Shaping a nanobody against a sigma-70 region 4 domain

The target is a Bacillales protein containing an RNA polymerase sigma-70 region 4 domain. The site is mostly helical and mixes charged side chains with hydrophobic ones. Our binder is a 125-residue nanobody.

Target sequence: MNLWIGDYLKLRNDIYYLEFKLTDPELPKKEIVDVRKKLDERLYREGQFKVILKSFDDLENQILIMRYAEGLTLNKVAENLGYTVQYIYNKHAKILETISTFERLHTELKQFEKNFPLQRKK

Starting nanobody: DVQLVESGGGLVQPGGSLRLSCAASGRTIKYLPMGWFRQAPGKEREFVVAINSKGTTKDAVSLEGRFTISRDNAKNTVYLQINSLRPEDTAVYYCASDKVISSWLGSGPEDYDYWGQGTLVTVSS

Predicted starting complex, target first:
Amino acid sequence: MNLWIGDYLKLRNDIYYLEFKLTDPELPKKEIVDVRKKLDERLYREGQFKVILKSFDDLENQILIMRYAEGLTLNKVAENLGYTVQYIYNKHAKILETISTFERLHTELKQFEKNFPLQRKK
Amino acid sequence: DVQLVESGGGLVQPGGSLRLSCAASGRTIKYLPMGWFRQAPGKEREFVVAINSKGTTKDAVSLEGRFTISRDNAKNTVYLQINSLRPEDTAVYYCASDKVISSWLGSGPEDYDYWGQGTLVTVSS
């Protein structure tokens, strides 16, 4: 499993846990502030990932939901959607490659901006 | 694709209550953010309330908590409970769905991908 998908799954679990903590009436005020800050940071990161997911079509999003929210194997995803296993396997691999490419490009562009501040361009 | 059909609109008296339903078909909405918007004549579509797959909600502050969203995943349906109805609540109410799994709850129409045809709520003046 590549780090991008693992990071997303962990992020969603962290958000759920942090939201659950905020329902505790005995949570000290200082801890509420800390939990809220952590939650806001994770929601921001999830929002960035959501932008990437919005670029995928309906089939691609169904594959992601079935695989990562429902926990189905790709064989079961293919069976449920009426496609060959190989087609779904290839589609899933392309989705993961696309996500990885966006993350790599984001990192490269931030590094470029560090080396060439905007005041060097008009 | 997700298809959404609202129902339960009608004529109501001020101070009354109404429950709207949004039946989804084509796919399960279990994992998707869902929302309600409304549009009064001559105005832009306005955010009312939204709910994510975990049950976390977000509502429009200006509506003073009079609008409550809930979901019944077994029926693939989302509800809007409207309490203490006022004449200014007269509008066509729309159900909306995000296409991606997310905890994030958008308050703009651009945050949602699938829309119903709407159900009219009229509050007598």
């Amino acid at each position: 499993m590549n780090l991008w998908i693992g990071d997303y799954l962990k992020l969603r679990n962290d958000i759920y846990y942090l939201e659950f903590k905020l329902t505790d009436p005995e949570l000290p005020k200082k801890e509420i502030v800390d939990v809220r800050k952590k939650l806001d940071e994770r929601l921001y990161r999830e929002g960035q990932f959501k932008v990437i997911l919005k670029s995928f079509d309906d089939l691609e999003n169904q594959i992601l939901i079935m695989r990562y929210a429902e926990g189905l194997t790709l064989n079961k995803v293919a069976e449920n959607l009426g496609y060959t296993v190989q087609y779904i396997y290839n589609k899933h691999a392309k989705i993961l490659e696309t996500i990885s490419t966006f993350e790599r490009l984001h990192t490269e562009l931030k590094q470029f901006e560090k080396n060439f501040p905007l005041q060097r361009k008009k | 694709d997700v298809q959404l059909v609202e129902s339960g609109g009608g004529l109501v008296q001020p101070g009354g209550s109404l429950r709207l339903s949004c039946a989804a078909s084509g796919r399960t909405i279990k994992y998707l953010p869902m929302g309600w918007f409304r549009q009064a004549p001559g105005k832009e579509r306005e955010f009312v309330v939204a709910i994510n797959s975990k049950g976390t909600t977000k509502d429009a502050v200006s509506l003073e908590g009079r609008f409550t969203i809930s979901r019944d995943n077994a029926k693939n349906t989302v509800y809007l409970q409207i309490n203490s109805l006022r004449p200014e609540d007269t509008a066509v109410y729309y159900c909306a769905s995000d296409k991606v799994i997310s905890s994030w709850l958008g308050s703009g129409p651009e945050d949602y991908d699938y829309w119903g045809q709407g159900t009219l709520v009229t509050v007598s003046s």

All structures here are computer models, and every effect on binding is predicted from them, not measured. Numbering runs sequentially along each chain, with no antibody scheme.

Most initial contacts come from the nanobody's CDR3 loop, which lies against target residues including Arg12, Glu46, Lys50 and Lys54. Each mutant is built on the best design so far and compared with it, and only improvements are carried forward.

In CDR3, Val100 rests against the target's Lys50, Leu53 and Lys54, and Ser102 against Lys50. What effect should V100F+S102D have?

Prediction: weaker binding. The mutant has no reliable pose. Phenylalanine may crowd the valine's space, but either mutation could be responsible.

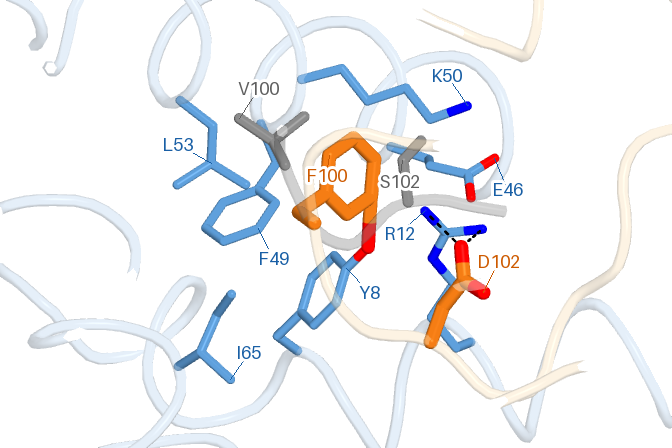
V100F+S102D near target Lys50 and Leu53, with old side chains gray, new ones orange and target residues blue. Each close-up shows one of several predicted models, with close polar atoms joined by dashes; the discussion ignores those that don't recur across predictions.

The backbone of CDR3's Trp104 hydrogen-bonds to target Glu46, while Tyr114 packs against and hydrogen-bonds to target Asp58. Does W104T+Y114H gain or lose affinity?

Prediction: a gain. Thr104 hydrogen-bonds to Glu46, and His114 keeps the bond to Asp58. Smaller polar groups may suit these acidic partners, though the credit cannot be divided. Both mutations stay.

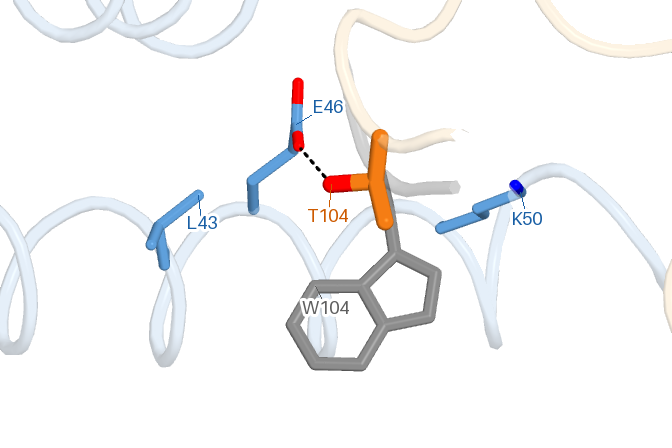
W104T beside target Leu43, Glu46 and Lys50.

CDR1's Arg27 now forms a salt bridge with target Asp58 and touches Gln62. CDR3's Asp98 bridges to target Lys50 and Lys54. Does R27K+D98L bind more poorly?

Prediction: yes, far more poorly, with no dependable pose. Lysine preserves the charge at 27, so suspicion falls on leucine, which cannot pair with the target's two lysines.

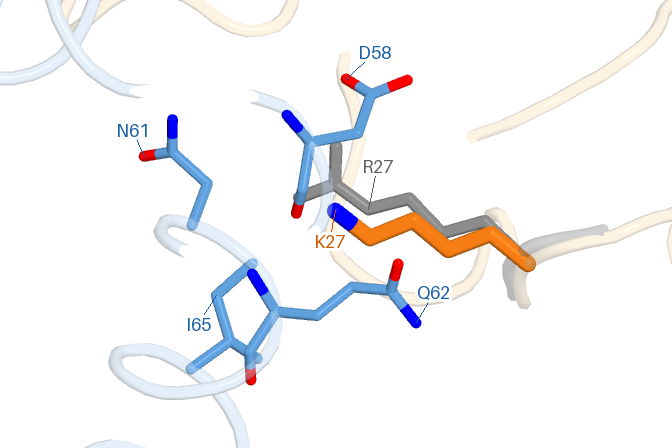
R27K, overlaid on the earlier pose, near target Asp58 and Gln62.

The nanobody's Ser102 sits against target Lys50. Does S102W make a stronger partner?

Prediction: no, a weaker one. Tryptophan reaches target Leu9 and Ala69, and its backbone bonds to Arg12. However, the binder's Ser53 and Ile101 lose their Arg12 contacts, and Ser103 loses its backbone bond to Glu46 while gaining a bond to Lys50. The large ring seems to unsettle its neighbors.

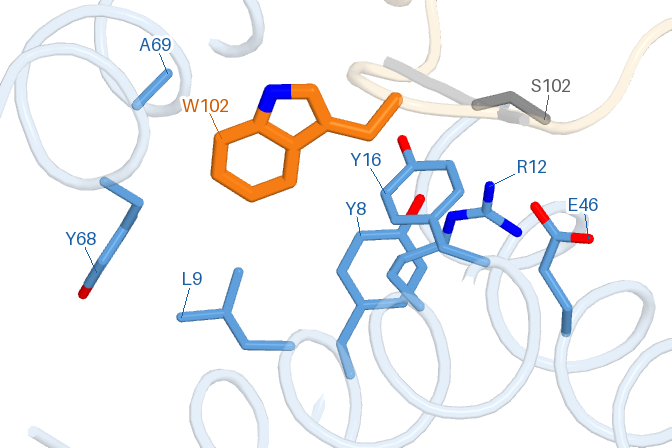
S102W among target Leu9, Arg12 and Ala69.

CDR3's Lys99 hydrogen-bonds to the backbone of target Lys54 and Phe56, next to Val100 and its contact with target Leu53. What should we expect from K99P+V100A?

Prediction: much weaker binding, and no convincing pose. Proline cannot donate those bonds and alanine fills less space, so both are plausible culprits.

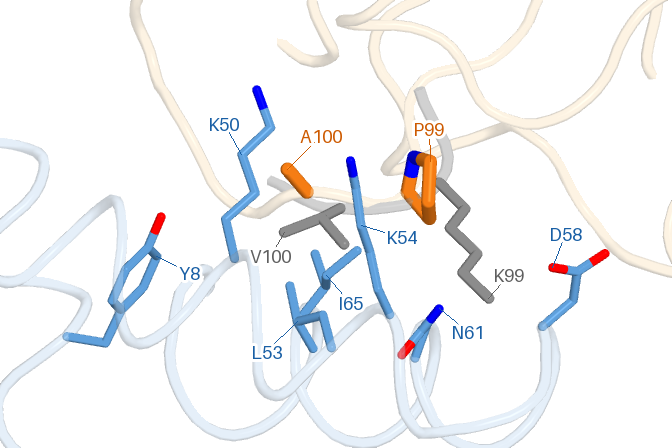
K99P+V100A near target Lys50, Leu53 and Lys54.

CDR2's Ser53 hydrogen-bonds to target Arg12, and CDR3's Thr104 to target Glu46. Which way does S53L+T104I move affinity?

Prediction: it probably holds. Leu53 only grazes Arg12, and Ile104 packs against Glu46. Neither hydrogen bond looks essential, although the two changes could offset each other.

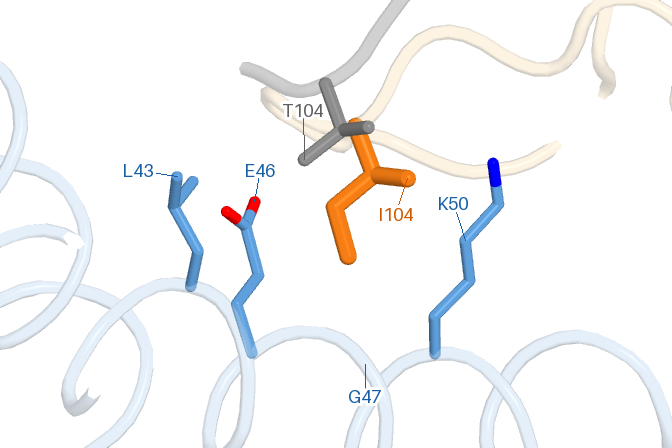
T104I beside target Leu43 and Glu46.

Two CDR3 aspartates meet target Lys54, Asp111 through a backbone hydrogen bond and Asp113 through a salt bridge. Is D111Q+D113E the poorer binder?

Prediction: yes, by a wide margin, and its placement is uncertain. Both side chains lengthen and one charge disappears, which may spoil a close fit around the lysine.

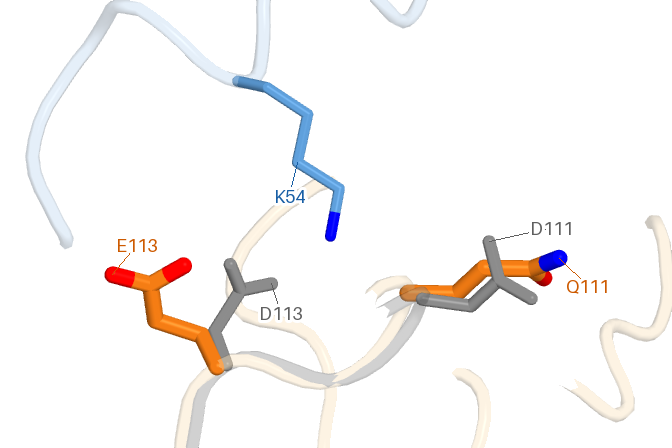
D111Q+D113E, overlaid on the earlier pose, beside target Lys54.

The binder's Arg27 pairs with target Asp58 and touches Gln62, while its Ser53 bonds to target Arg12. Does R27F+S53G give the target a stronger partner?

Prediction: yes, a stronger one. Phe27 keeps the Gln62 contact, and Gly53 makes no lasting contact. The binder's Val2 now meets Asp58 and Ser103 meets Tyr16, while Asp111 loses its bond to target Lys54. A small resettling may outweigh the lost polar bonds, but the contacts give no clear explanation. Both mutations are carried forward.

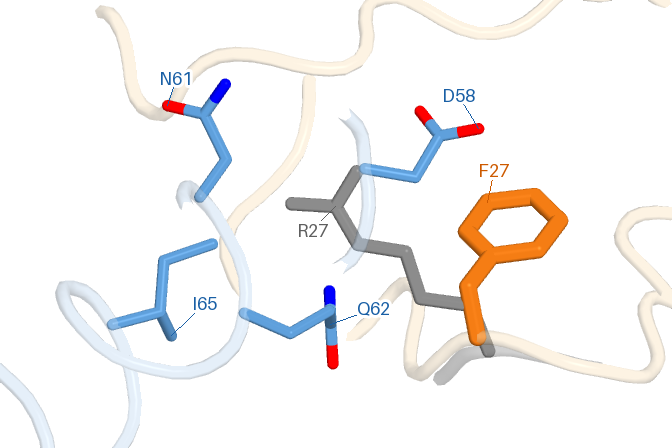
R27F near target Asp58, Gln62 and Ile65.

CDR3's Val100 still nestles against target Lys50, Leu53 and Lys54. What does V100L do to binding?

Prediction: it weakens it sharply, leaving no trustworthy pose. Leucine adds just one carbon and branches farther from the backbone. Together with the earlier phenylalanine and alanine mutants, this suggests a spot that needs valine's particular shape.

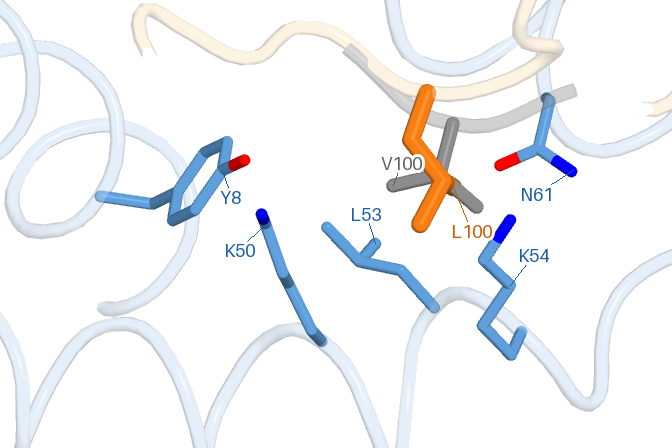
V100L against target Lys50, Leu53 and Lys54.

CDR3's Ser103 touches target Tyr16 and bonds to Glu46 through both backbone and side chain. Is S103F likely to gain or lose affinity?

Prediction: likely to lose it. Phenylalanine lies against Arg12 instead, and both Glu46 bonds vanish, as does the one from neighboring Thr104. The ring apparently draws this stretch of loop away from the glutamate.

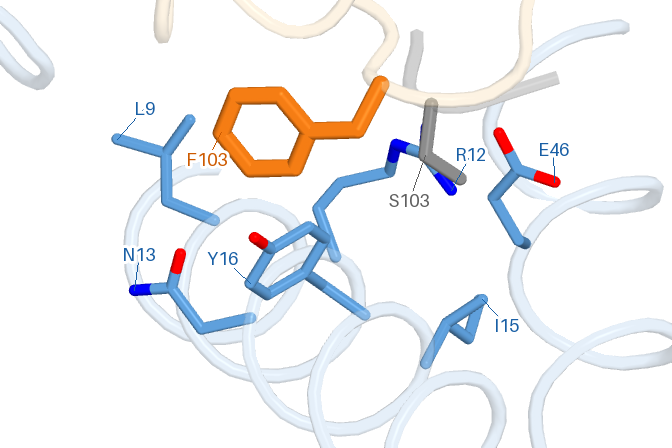
S103F near target Arg12, Tyr16 and Glu46.

The binder's Asp98 bridges to target Lys50 and Lys54, while Asp111 now just brushes that Lys54. Does D98E+D111N bind more poorly?

Prediction: no, binding is comparable. Glu98 keeps both salt bridges, and Asn111 makes a backbone bond to Lys54. Charge seems to matter more than length at 98, and looks dispensable at 111.

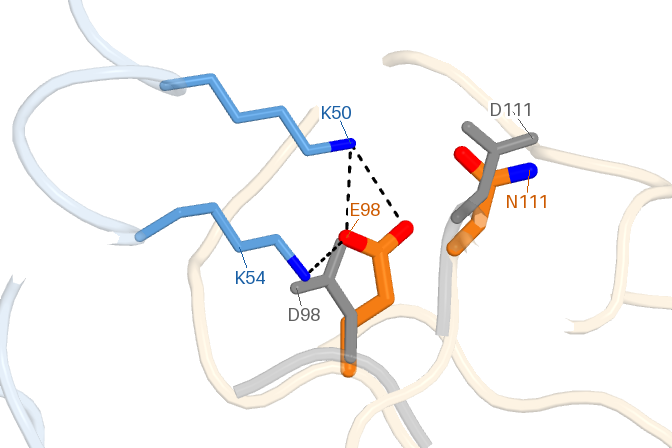
D98E+D111N beside target Lys50 and Lys54.

CDR1's Tyr31 covers target Ile65, Ala69 and Glu70. Is Y31R a stronger partner?

Prediction: no, a weaker one, even though arginine touches all three and adds a salt bridge to Glu70. An aromatic ring probably covers this partly hydrophobic patch better than a flexible, charged chain.

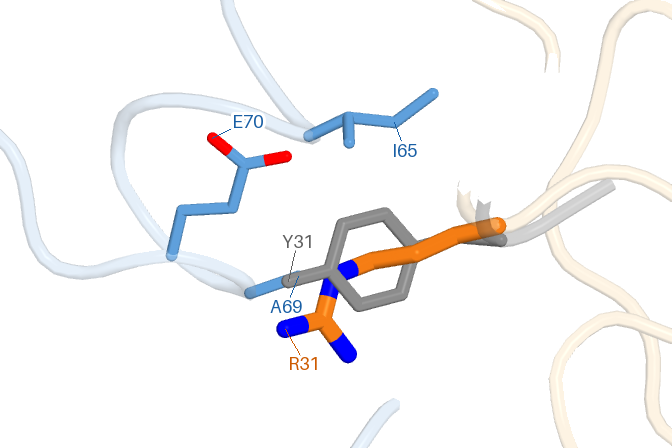
Y31R over target Ile65, Ala69 and Glu70.

CDR1's Leu32 touches target Ile65, and CDR3's Ser102 touches target Lys50. What is the expected effect of L32K+S102L?

Prediction: a large loss of binding. Lys32 hardly reaches Ile65, and Leu102 shifts to Arg12. The binder's Thr104 and Asp111 gain contacts, but Ile101 loses Arg12 and Ser103 loses Tyr16. A charge beside Ile65 may be costly, as may bulk at 102, echoing the tryptophan.

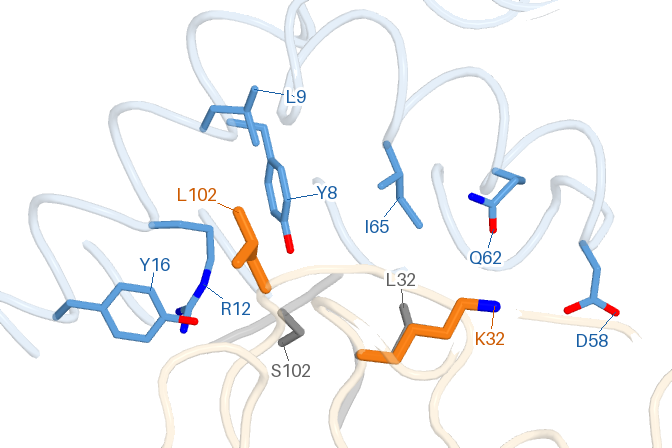
L32K+S102L near target Arg12 and Ile65.

CDR3's Ile101 packs against target Arg12 and Ile65 and makes a backbone bond to Tyr8, while Asp98 holds the two target lysines. Does affinity rise or fall with D98R+I101Y?

Prediction: it falls steeply, with no credible pose. Arginine would put positive charge beside both lysines, and tyrosine may be too large, though their effects cannot be separated.

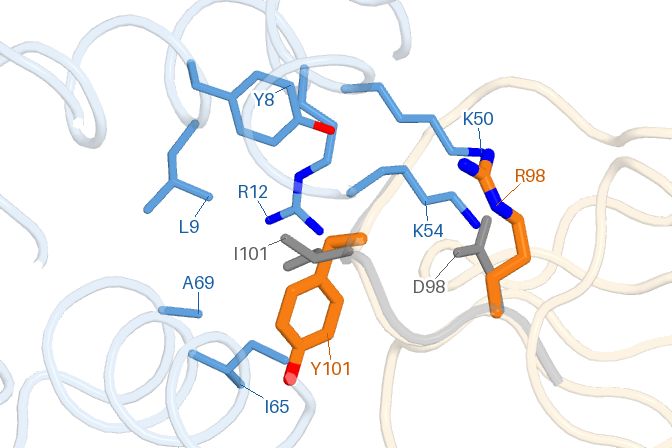
D98R+I101Y, overlaid on the earlier pose, near target Arg12, Lys50, Lys54 and Ile65.

The same Ile101 sits between target Arg12 and Ile65, and the binder's Thr104 bonds to Glu46. Is I101M+T104K the poorer binder?

Prediction: no, it is about equal. Methionine keeps the Tyr8 bond and packs against target Tyr8, Leu9 and Ile65, so a flexible hydrophobic chain appears acceptable. Lys104 scarcely contacts Glu46 despite the opposite charge.

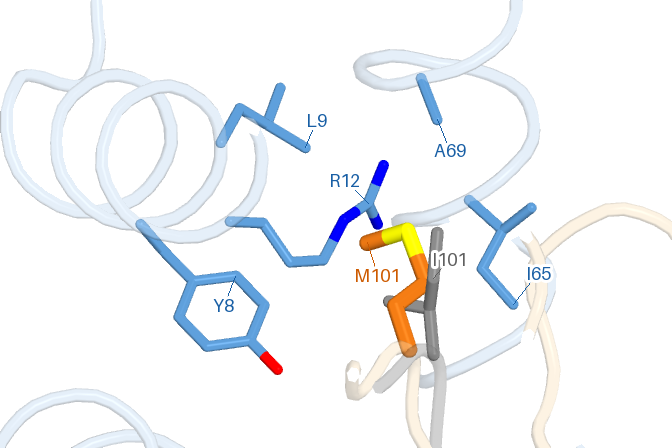
I101M among target Tyr8, Leu9 and Ile65.

CDR2's Asn52 lightly touches target Tyr16, and CDR3's Asp98 pairs with target Lys50 and Lys54. Does N52T+D98P make a stronger partner?

Prediction: no, a weaker one. Neither new residue holds a steady contact, and Thr104 loses its Glu46 bond. New contacts from the binder's Ile101 to Tyr8 and Ser102 to Lys50 probably cannot replace two salt bridges.

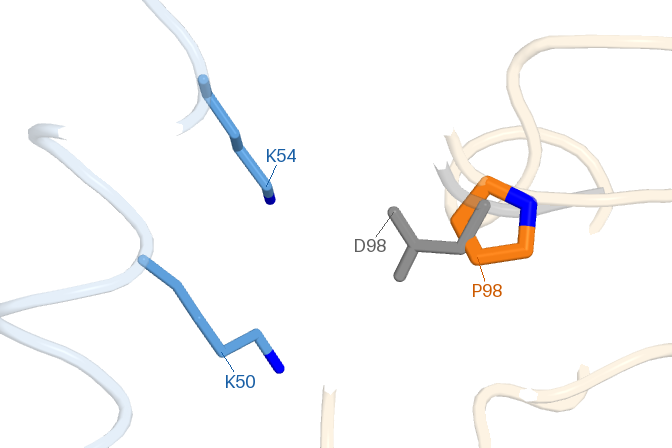
D98P beside target Lys50 and Lys54.

The binder's Asp98 and Asp113 both form salt bridges with target Lys54, and Asp98 also with Lys50. How should D98Y+D113E affect binding?

Prediction: it greatly diminishes it, and no clear pose emerges. Tyrosine removes the charge at 98. D113E has also appeared in another heavy loss, but never alone, so its share is unknown.

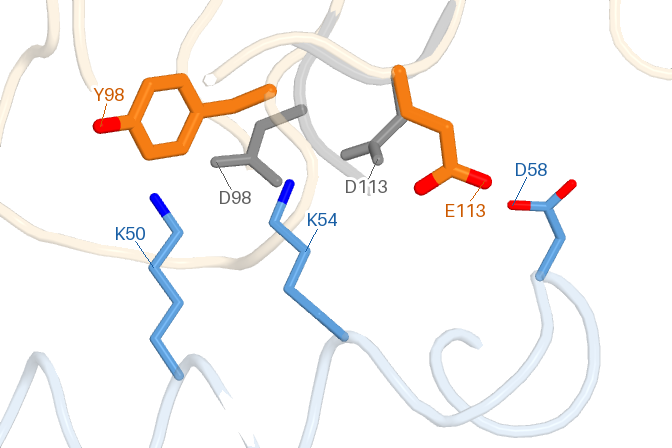
D98Y+D113E, overlaid on the earlier pose, near target Lys50, Lys54 and Asp58.

CDR3's Ser103 lies against target Tyr16 and bonds twice to Glu46. Does S103Q gain or lose affinity?

Prediction: it gains. Glutamine keeps the backbone bond to Glu46, packs along target Arg12, Ile15 and Tyr16, and hydrogen-bonds to Glu19. The binder's Ile101 also reaches Leu9, and its own Lys54 bonds to target Asn13, though close to the like-charged Arg12. Unlike phenylalanine, a slender chain with a polar tip seems able to add contacts without letting go of Glu46. This mutation is kept.

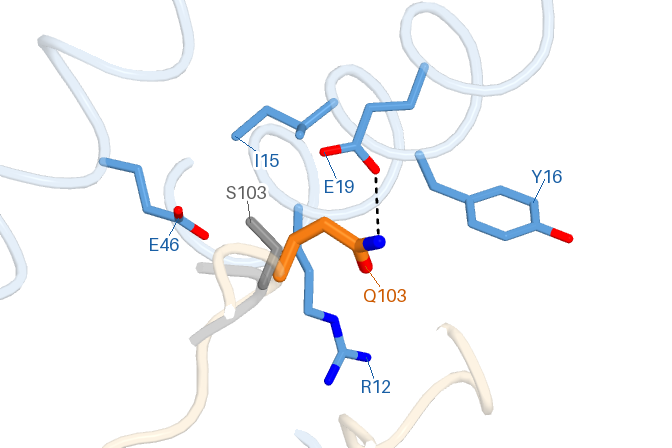
S103Q among target Arg12, Ile15, Tyr16, Glu19 and Glu46.

The best design overall carries R27F+S53G+S103Q+W104T+Y114H. It is predicted to bind far better than the start, with moderate confidence in the modelled interface.

Final nanobody: DVQLVESGGGLVQPGGSLRLSCAASGFTIKYLPMGWFRQAPGKEREFVVAINGKGTTKDAVSLEGRFTISRDNAKNTVYLQINSLRPEDTAVYYCASDKVISQTLGSGPEDYDHWGQGTLVTVSS

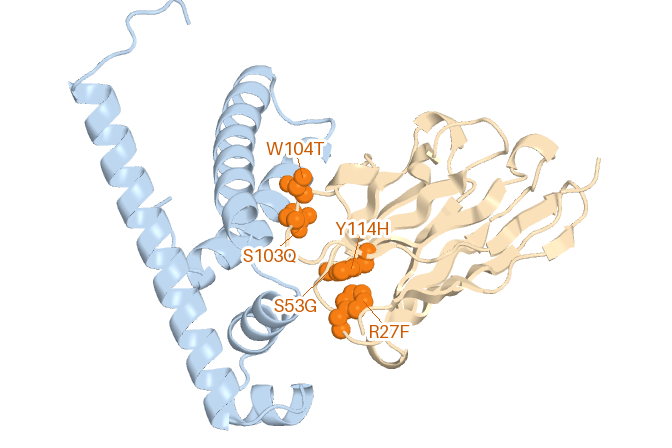
The final complex, with the target pale blue, the binder pale orange and the changed side chains as orange spheres.

So what does this target want? The predictions favor an interface carried by CDR3, with an acid at binder position 98 facing target Lys50 and Lys54, supported by Asp113. They favor keeping Lys99 for its bonds to the target backbone, valine at 100, isoleucine or methionine at 101 and a small serine at 102. Glutamine at 103 spans the gap between target Glu19 and Glu46. Position 104 is more forgiving, and His114 maintains a bond to target Asp58. In CDR1, Tyr31 and Leu32 suit the patch around target Ile65.

The changes to avoid, on these predictions, are removing or reversing the charge at 98, resizing Val100, adding bulk at 102, placing phenylalanine at 103 and putting positive charge at 31 or perhaps 32. Several of these lessons rest on paired mutations, with the clearest evidence coming from the single changes at 31, 100, 102 and 103.